Student: What is the starting design, and how does it sit on its target?

The target is the type I-E CRISPR-associated endoribonuclease Cas2 from Sutterella: MLVVFADKIPDRIRGKMKLWFIEPIPTCFVSSVSDALAVEVAEKLYELCDDDSSILIVRSTNTPPGYVLKSRYGKASTLQKKVVSFNGLQLVQTLSPLPENNQPPEGG

The starting minibinder is: GFSYEVLDLTAEEAELFAKEQFPDDPRKRRAMIELIRRARRLQARRVELDGKALYVVAMEMPDGTVLEKPFNSPRIRRLFERFRRRRRR

In silico complex, binder last:
Amino acid sequence: MLVVFADKIPDRIRGKMKLWFIEPIPTCFVSSVSDALAVEVAEKLYELCDDDSSILIVRSTNTPPGYVLKSRYGKASTLQKKVVSFNGLQLVQTLSPLPENNQPPEGG
Amino acid sequence: GFSYEVLDLTAEEAELFAKEQFPDDPRKRRAMIELIRRARRLQARRVELDGKALYVVAMEMPDGTVLEKPFNSPRIRRLFERFRRRRRR
């Protein structure tokens, strides 16, 4: 599975992404095809986007560290996630840290 | 179909995930455990589409910063399987 966070993607390229990805929430794309095909598509989209686009690719792997991160940020990026490093670990920082409560309210 | 699930973690659970994730890289394992121990809140998160899943450990640091680390480990998968079975009772 690949997850791609992307902002300021040209409409033509965004439309092409939806052939191989779903967009369950704005700016977040989840692969609906094989990982091999999703990687090829994501790498192509990464190359085709211009300097204004921001792209973060998250791919799970079967080998340590269990994921691969690849990112590019446009100068006016509004993407609320960025790759940071801590003692050799690559992590994703969320710039809107207030946690969303995914659990339904008690008593419903 | 698509699903997104969030579970709270103890530090002990998250440390086991880190040991499993970095069996041959003690520097990264130690760095991961250090972050886990500093966090004021720990969560496991699961994104699923059509039977495929991505797992993430989210760490809320004392300054409010949220750091996320993708995990691909059997323990985090079994945690969510156990949780999903209990919800179906």

Tutor: All structures and binding changes here come from a computed prediction and its score, with nothing measured in the lab. The binder's strand 4 pairs with a target strand, V66 and E68 making backbone hydrogen bonds to target T94 and V92. E68 also forms a salt bridge with target K81. Binder helix 2 covers target F86, L89 and L91, while binder F2, L49 and L54 rest on a hydrophobic surface including target I22, P24, V30, V3 and V58.

Student: The first step makes V6A and K28M. What happens?

Tutor: Predicted affinity decreases. In helix 2, M28 keeps the lysine's contact with target L89 and adds G88, but gives up a positive charge. Position 6, in strand 1, has no stable contact before or after. The contacts don't explain the decline, and the start remains the incumbent, the best design so far.

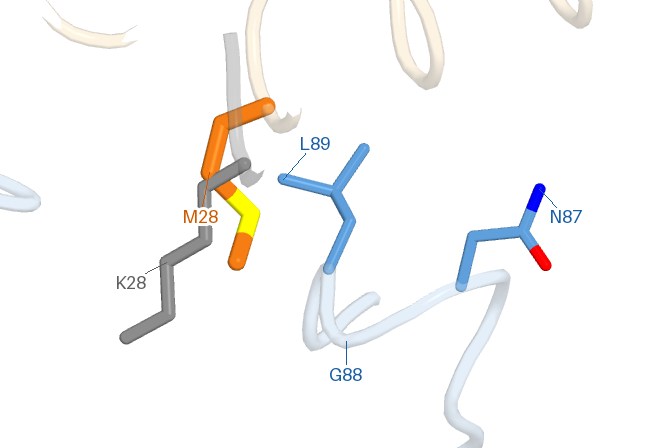
K28M beside target N87, G88 and L89, with the old side chain gray, the new one orange and the target blue. The close-ups each come from a single predicted structure, whose polar contacts are dashed; the text follows the consensus of the predictions, so the two can differ.

Student: What about K28H, T65Q and L67M?

Tutor: These are predicted to be deleterious, and are dropped. No reliable pose emerges, so the new contacts are unknown. Previously K28 lay against target L89, and in strand 4, L67 rested on target Q93 while T65 grazed it. Either region could be responsible.

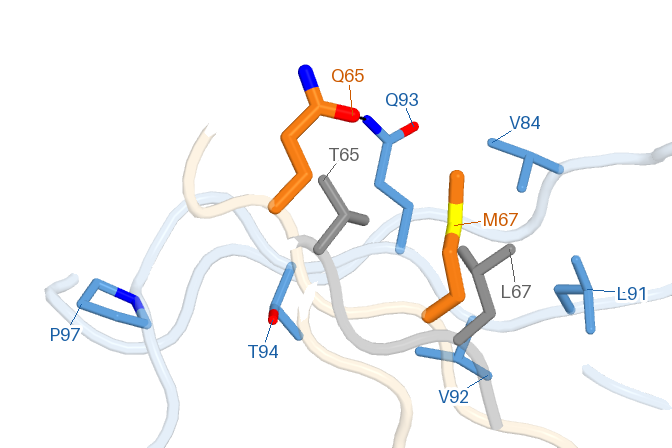
L67M and T65Q with target L91, V92, Q93 and T94.

Student: And K28R with L54M?

Tutor: The pair is superior by the score and becomes the incumbent. R28 still lies against target L89 and now hydrogen-bonds to the backbone of G88; arginine offers both a long stem for packing and a tip that donates hydrogen bonds. In strand 3, M54 covers target V3 and V58 as leucine did. The new bond is a plausible cause, though neither edit is isolated.

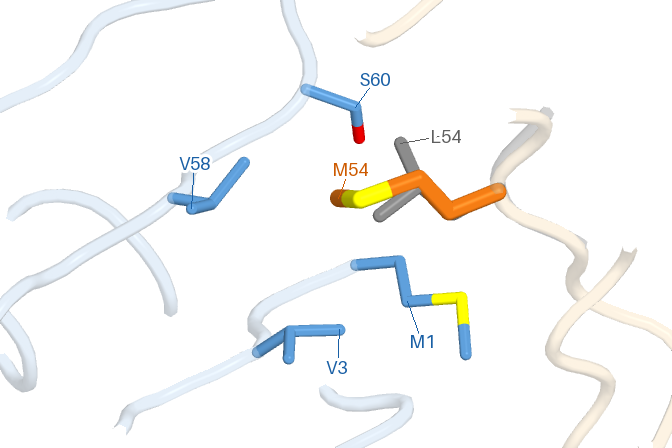
L54M among target M1, V3, V58 and S60.

Student: Next come T65L, E68L and R89Y.

Tutor: Predicted affinity falls, so the incumbent stays. L65 gains packing on target Q93 and L95, and binder position 89 stays clear of the target. L68 keeps the backbone pairing with target V92 but cannot form the salt bridge with K81. That lost charge pair may outweigh the added hydrophobic contact.

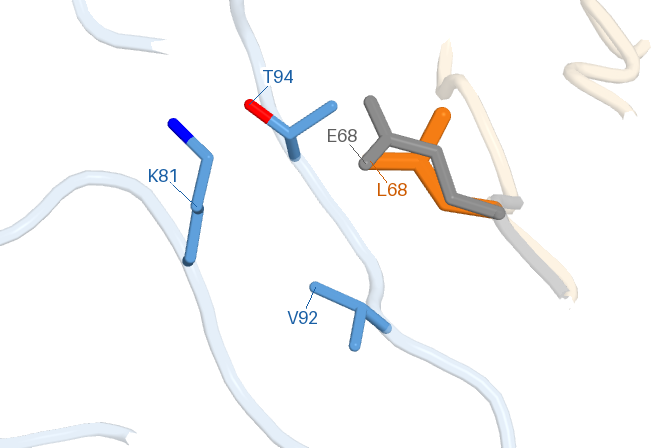
E68L with target K81, V92 and T94.

Student: How do M54L, N72Q and R89L fare?

Tutor: They are predicted to be neutral and are not kept. L54 holds target V3 but loses V58. In the loop, Q72 still touches target S60 and G66, without the asparagine's hydrogen bond to the T61 backbone. L89 of the binder makes no lasting contact. Neither lost interaction appears essential.

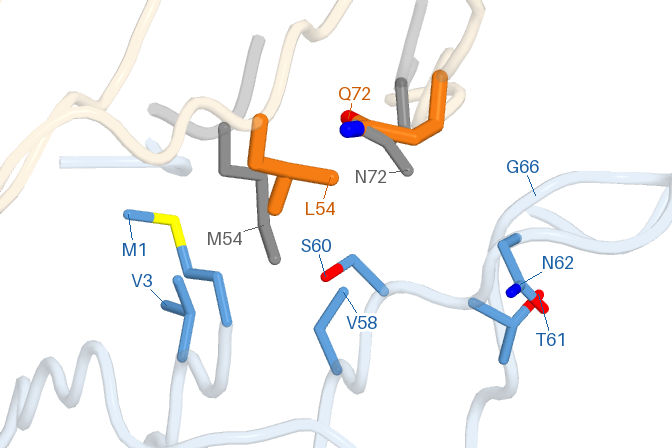
N72Q and M54L near target V3, V58, S60, T61 and G66.

Student: What follows from M32Q, K52R and N72D?

Tutor: Predicted affinity increases, and all three enter the incumbent. In strand 3, K52 lay against target S32, whereas R52 packs on V33 and hydrogen-bonds to its backbone. Q32 keeps the methionine's contact with target L89, and D72 retreats to a faint touch on S60. Binder R27 also gains a bond to the target N87 backbone. Arginines meeting exposed backbone may be what helps, but the credit belongs to the set.

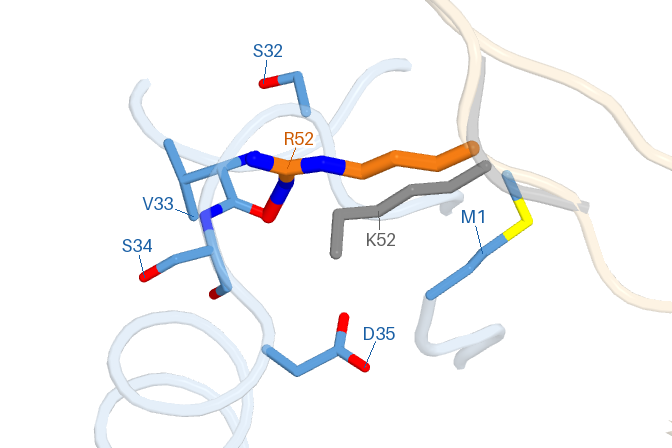
K52R beside target S32, V33 and S34.

Student: Now V6R and D72F?

Tutor: By the score, they are level with the incumbent, which stays. R6 reaches the target's C-terminal tail, which valine did not, packing on P99 and bonding to the backbone of Q103 and P104. F72 spreads over target V58, R59, S60 and Y67. Meanwhile binder V47 and M54 lose target V30 and M1, which may offset those gains.

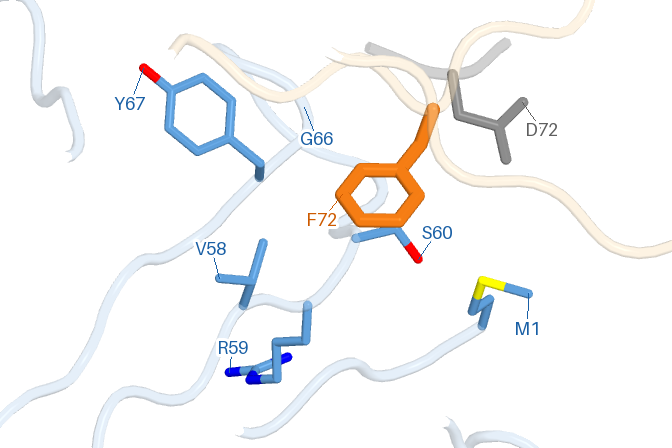
D72F with target V58, R59, S60 and Y67.

Student: And V6R with F71S and L79V?

Tutor: This combination is predicted to be beneficial and is the new incumbent. R6 packs on target P99 and Q103 and pairs backbone to backbone with N102, while binder R41 bonds to the backbone of L98 and P99. Positions 71 and 79, in a loop and helix 3, have no stable target contact either way. Holding the tail may help, but the previous step also had R6, so its companions probably matter.

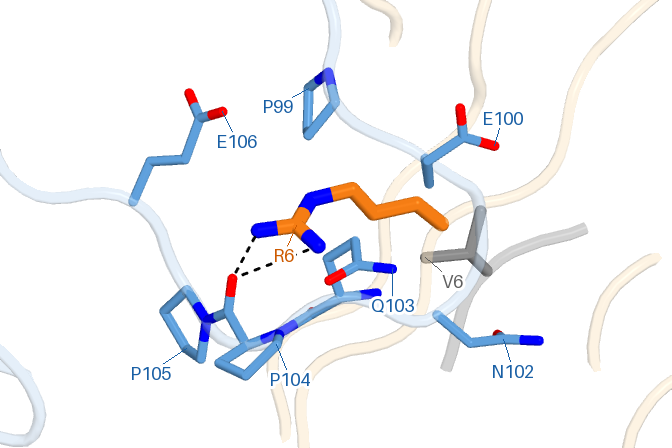
V6R with target P99, N102, Q103 and P104.

Student: What do R45V, D72F and R89Q do?

Tutor: Predicted affinity is about unchanged, and they are left behind. F72 again covers the patch around target V58 and Y67, where D72 now has no lasting contact. V45 loses the arginine's light touch on target L98 and P99, and Q89 stays off the interface. Binder R6, R27 and R28 lose hydrogen bonds. Once more, a larger footprint at 72 comes without a net gain.

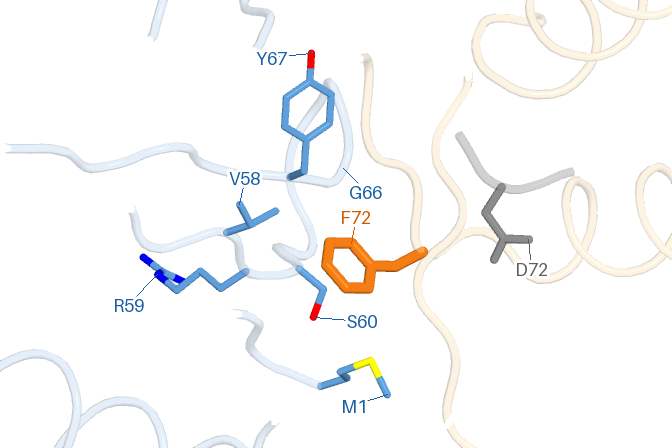
D72F with target V58, R59, S60 and Y67, the old binder laid onto the new pose.

Student: Then Y4F, Q43Y and T65M?

Tutor: The variant is far inferior by the score and is discarded. In strand 2, Q43 hydrogen-bonded to the target P99 backbone, and Y43 does not. F4 loses the tyrosine's faint contact with the tail, and M65 rests on target Q93 instead of L95. Binder R6 and R41 also lose tail contacts, suggesting that a loosened tail is the cost.

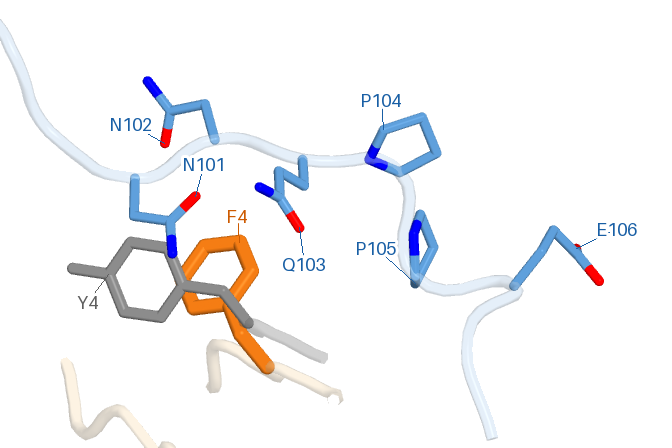
Y4F near target Q103, P104 and P105.

Student: How about L35A with E68D?

Tutor: They are predicted to be strongly deleterious, with no dependable pose, so the incumbent stands. L35 packed on target F86, which alanine is probably too small to cover. Aspartate keeps the charge of E68 but is shorter, and may not reach target K81. Either could hurt.

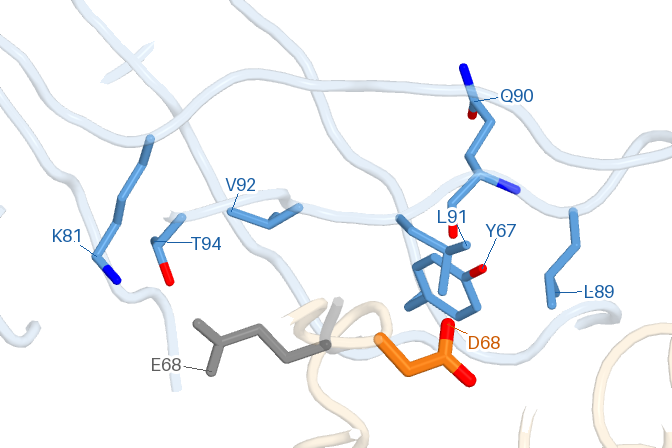
E68D with target K81 and V92, the variant laid onto the earlier design's pose.

Student: What is the result of Q43A, G64A and L67F?

Tutor: Predicted affinity drops sharply, and none is kept. The pose is too uncertain to read. Alanine cannot make the side-chain hydrogen bonds available to Q43, which held target P99. G64 skimmed target L95 to P97, and L67 fitted against L91 and Q93, so added bulk at either could disturb the strand pairing.

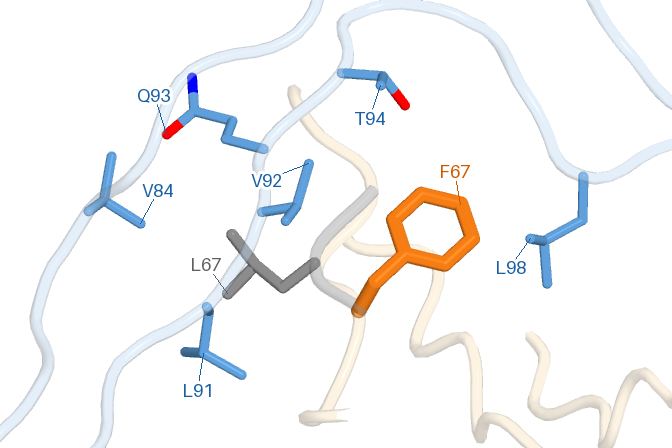
L67F with target L91, V92 and Q93, the variant laid onto the earlier design's pose.

Student: And L49M with R52F?

Tutor: These are much inferior by the score, leaving the incumbent in place. L49, in strand 2, sat on target I22, V30 and S32, and R52 on V33; neither replacement holds a contact. Binder F2 also leaves target I22 and P24. The whole patch seems to come away, so hydrophobicity alone is apparently not enough here.

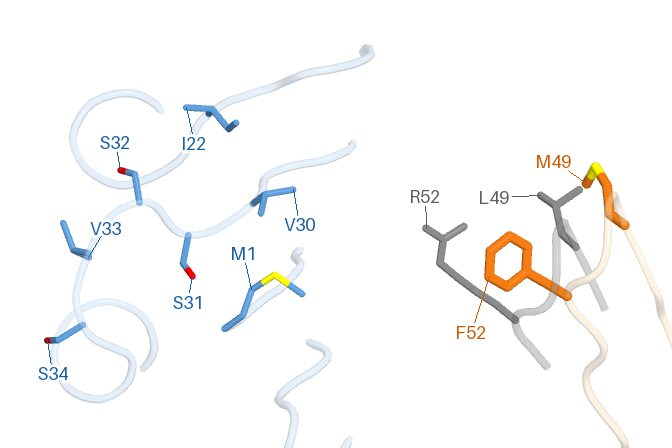
L49M and R52F near target I22, V30, S32 and V33.

Student: What about Y4I and R6K?

Tutor: The pair is predicted to be neutral and is not adopted. I4 grazes target I25 instead of the tail. K6 still packs on target P99, though it loses Q103 and the pairing with N102. Those farther tail contacts look dispensable.

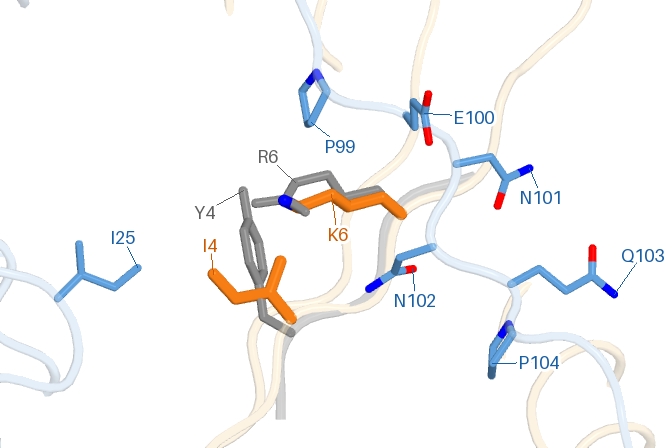
R6K and Y4I with target I25, P99, N102 and Q103.

Student: Next are F2L, R27E and Q32L.

Tutor: Predicted affinity decreases greatly, so the incumbent holds. L2 still touches target I22 and P24, and L32 still touches L89. E27 loses the bond to the target N87 backbone, as expected if a carboxylate replaces a donor facing a carbonyl. Binder R28 and A31 also lose target L89. The charge reversal may unseat helix 2, though it is not isolated.

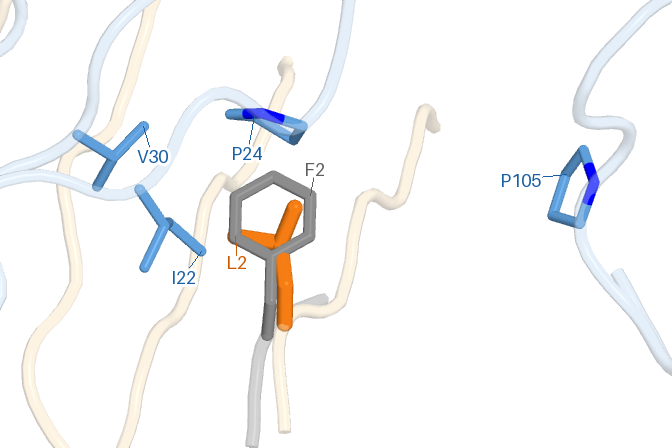
F2L with target I22, P24 and V30.

Student: And L35A with E68T?

Tutor: That is predicted to be severely deleterious and is set aside. Again there is no trustworthy pose. Threonine cannot form a salt bridge with target K81, and alanine would leave F86 less covered. L35A is shared with the E68D variant, which makes it a suspect, but both variants also change E68.

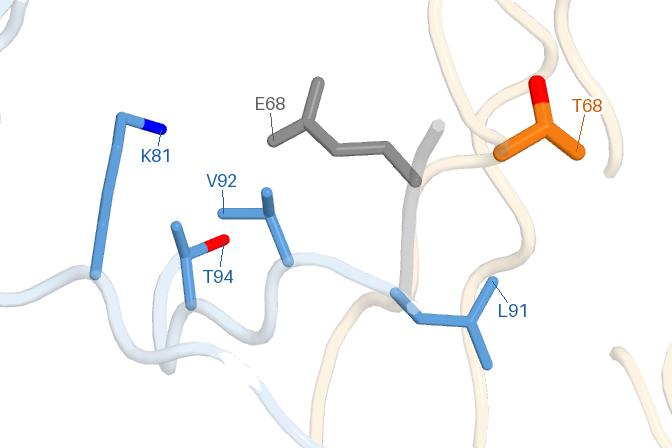
E68T with target K81, V92 and T94, the variant laid onto the earlier design's pose.

Student: What happens with L42I, Q43N and M59R?

Tutor: The variant is far inferior by the score, and its placement is unresolved. L42 only brushed target L98. The shorter N43 may fall short of the target P99 backbone, and R59 puts a charge where methionine lightly met the hydrophobic target L91. The incumbent stays.

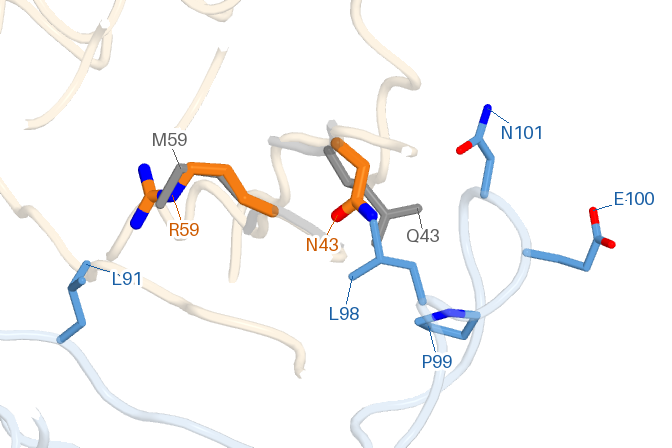
Q43N and M59R with target L91, L98 and P99, the variant laid onto the earlier design's pose.

Student: Which design is best overall?

Tutor: The one carrying V6R, K28R, M32Q, K52R, L54M, F71S, N72D and L79V. It is far superior to the start by the score, with a confidently predicted interface.

Its sequence is: GFSYERLDLTAEEAELFAKEQFPDDPRRRRAQIELIRRARRLQARRVELDGRAMYVVAMEMPDGTVLEKPSDSPRIRRVFERFRRRRRR

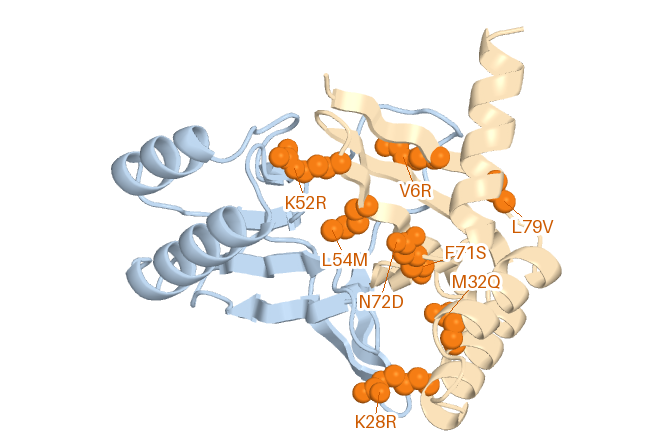
The final complex, with the target pale blue, the binder pale orange and side chains that differ from the start as orange spheres.

Student: So what does this target want from a binder?

Tutor: The predictions favor a strand paired with target V92 and T94, with glutamate at binder 68 reaching K81 and leucine at 67 against L91 and Q93. They favor fitted hydrophobic side chains: binder L35 on target F86, F2 and L49 around I22, and methionine or leucine at 54 on V3. Around these, they favor long polar side chains at the target's loops: binder R27 and R28 at N87 and G88, R52 at V33, and R41 and Q43 at L98 and P99, with arginine or lysine at 6.

They disfavor variants that shrink L35, replace E68, Q43 or L67, make 27 acidic, or swap L49 and R52 for methionine and phenylalanine, while extra bulk at 72 shows no benefit. Because the edits come in groups, each preference for a single position remains an inference.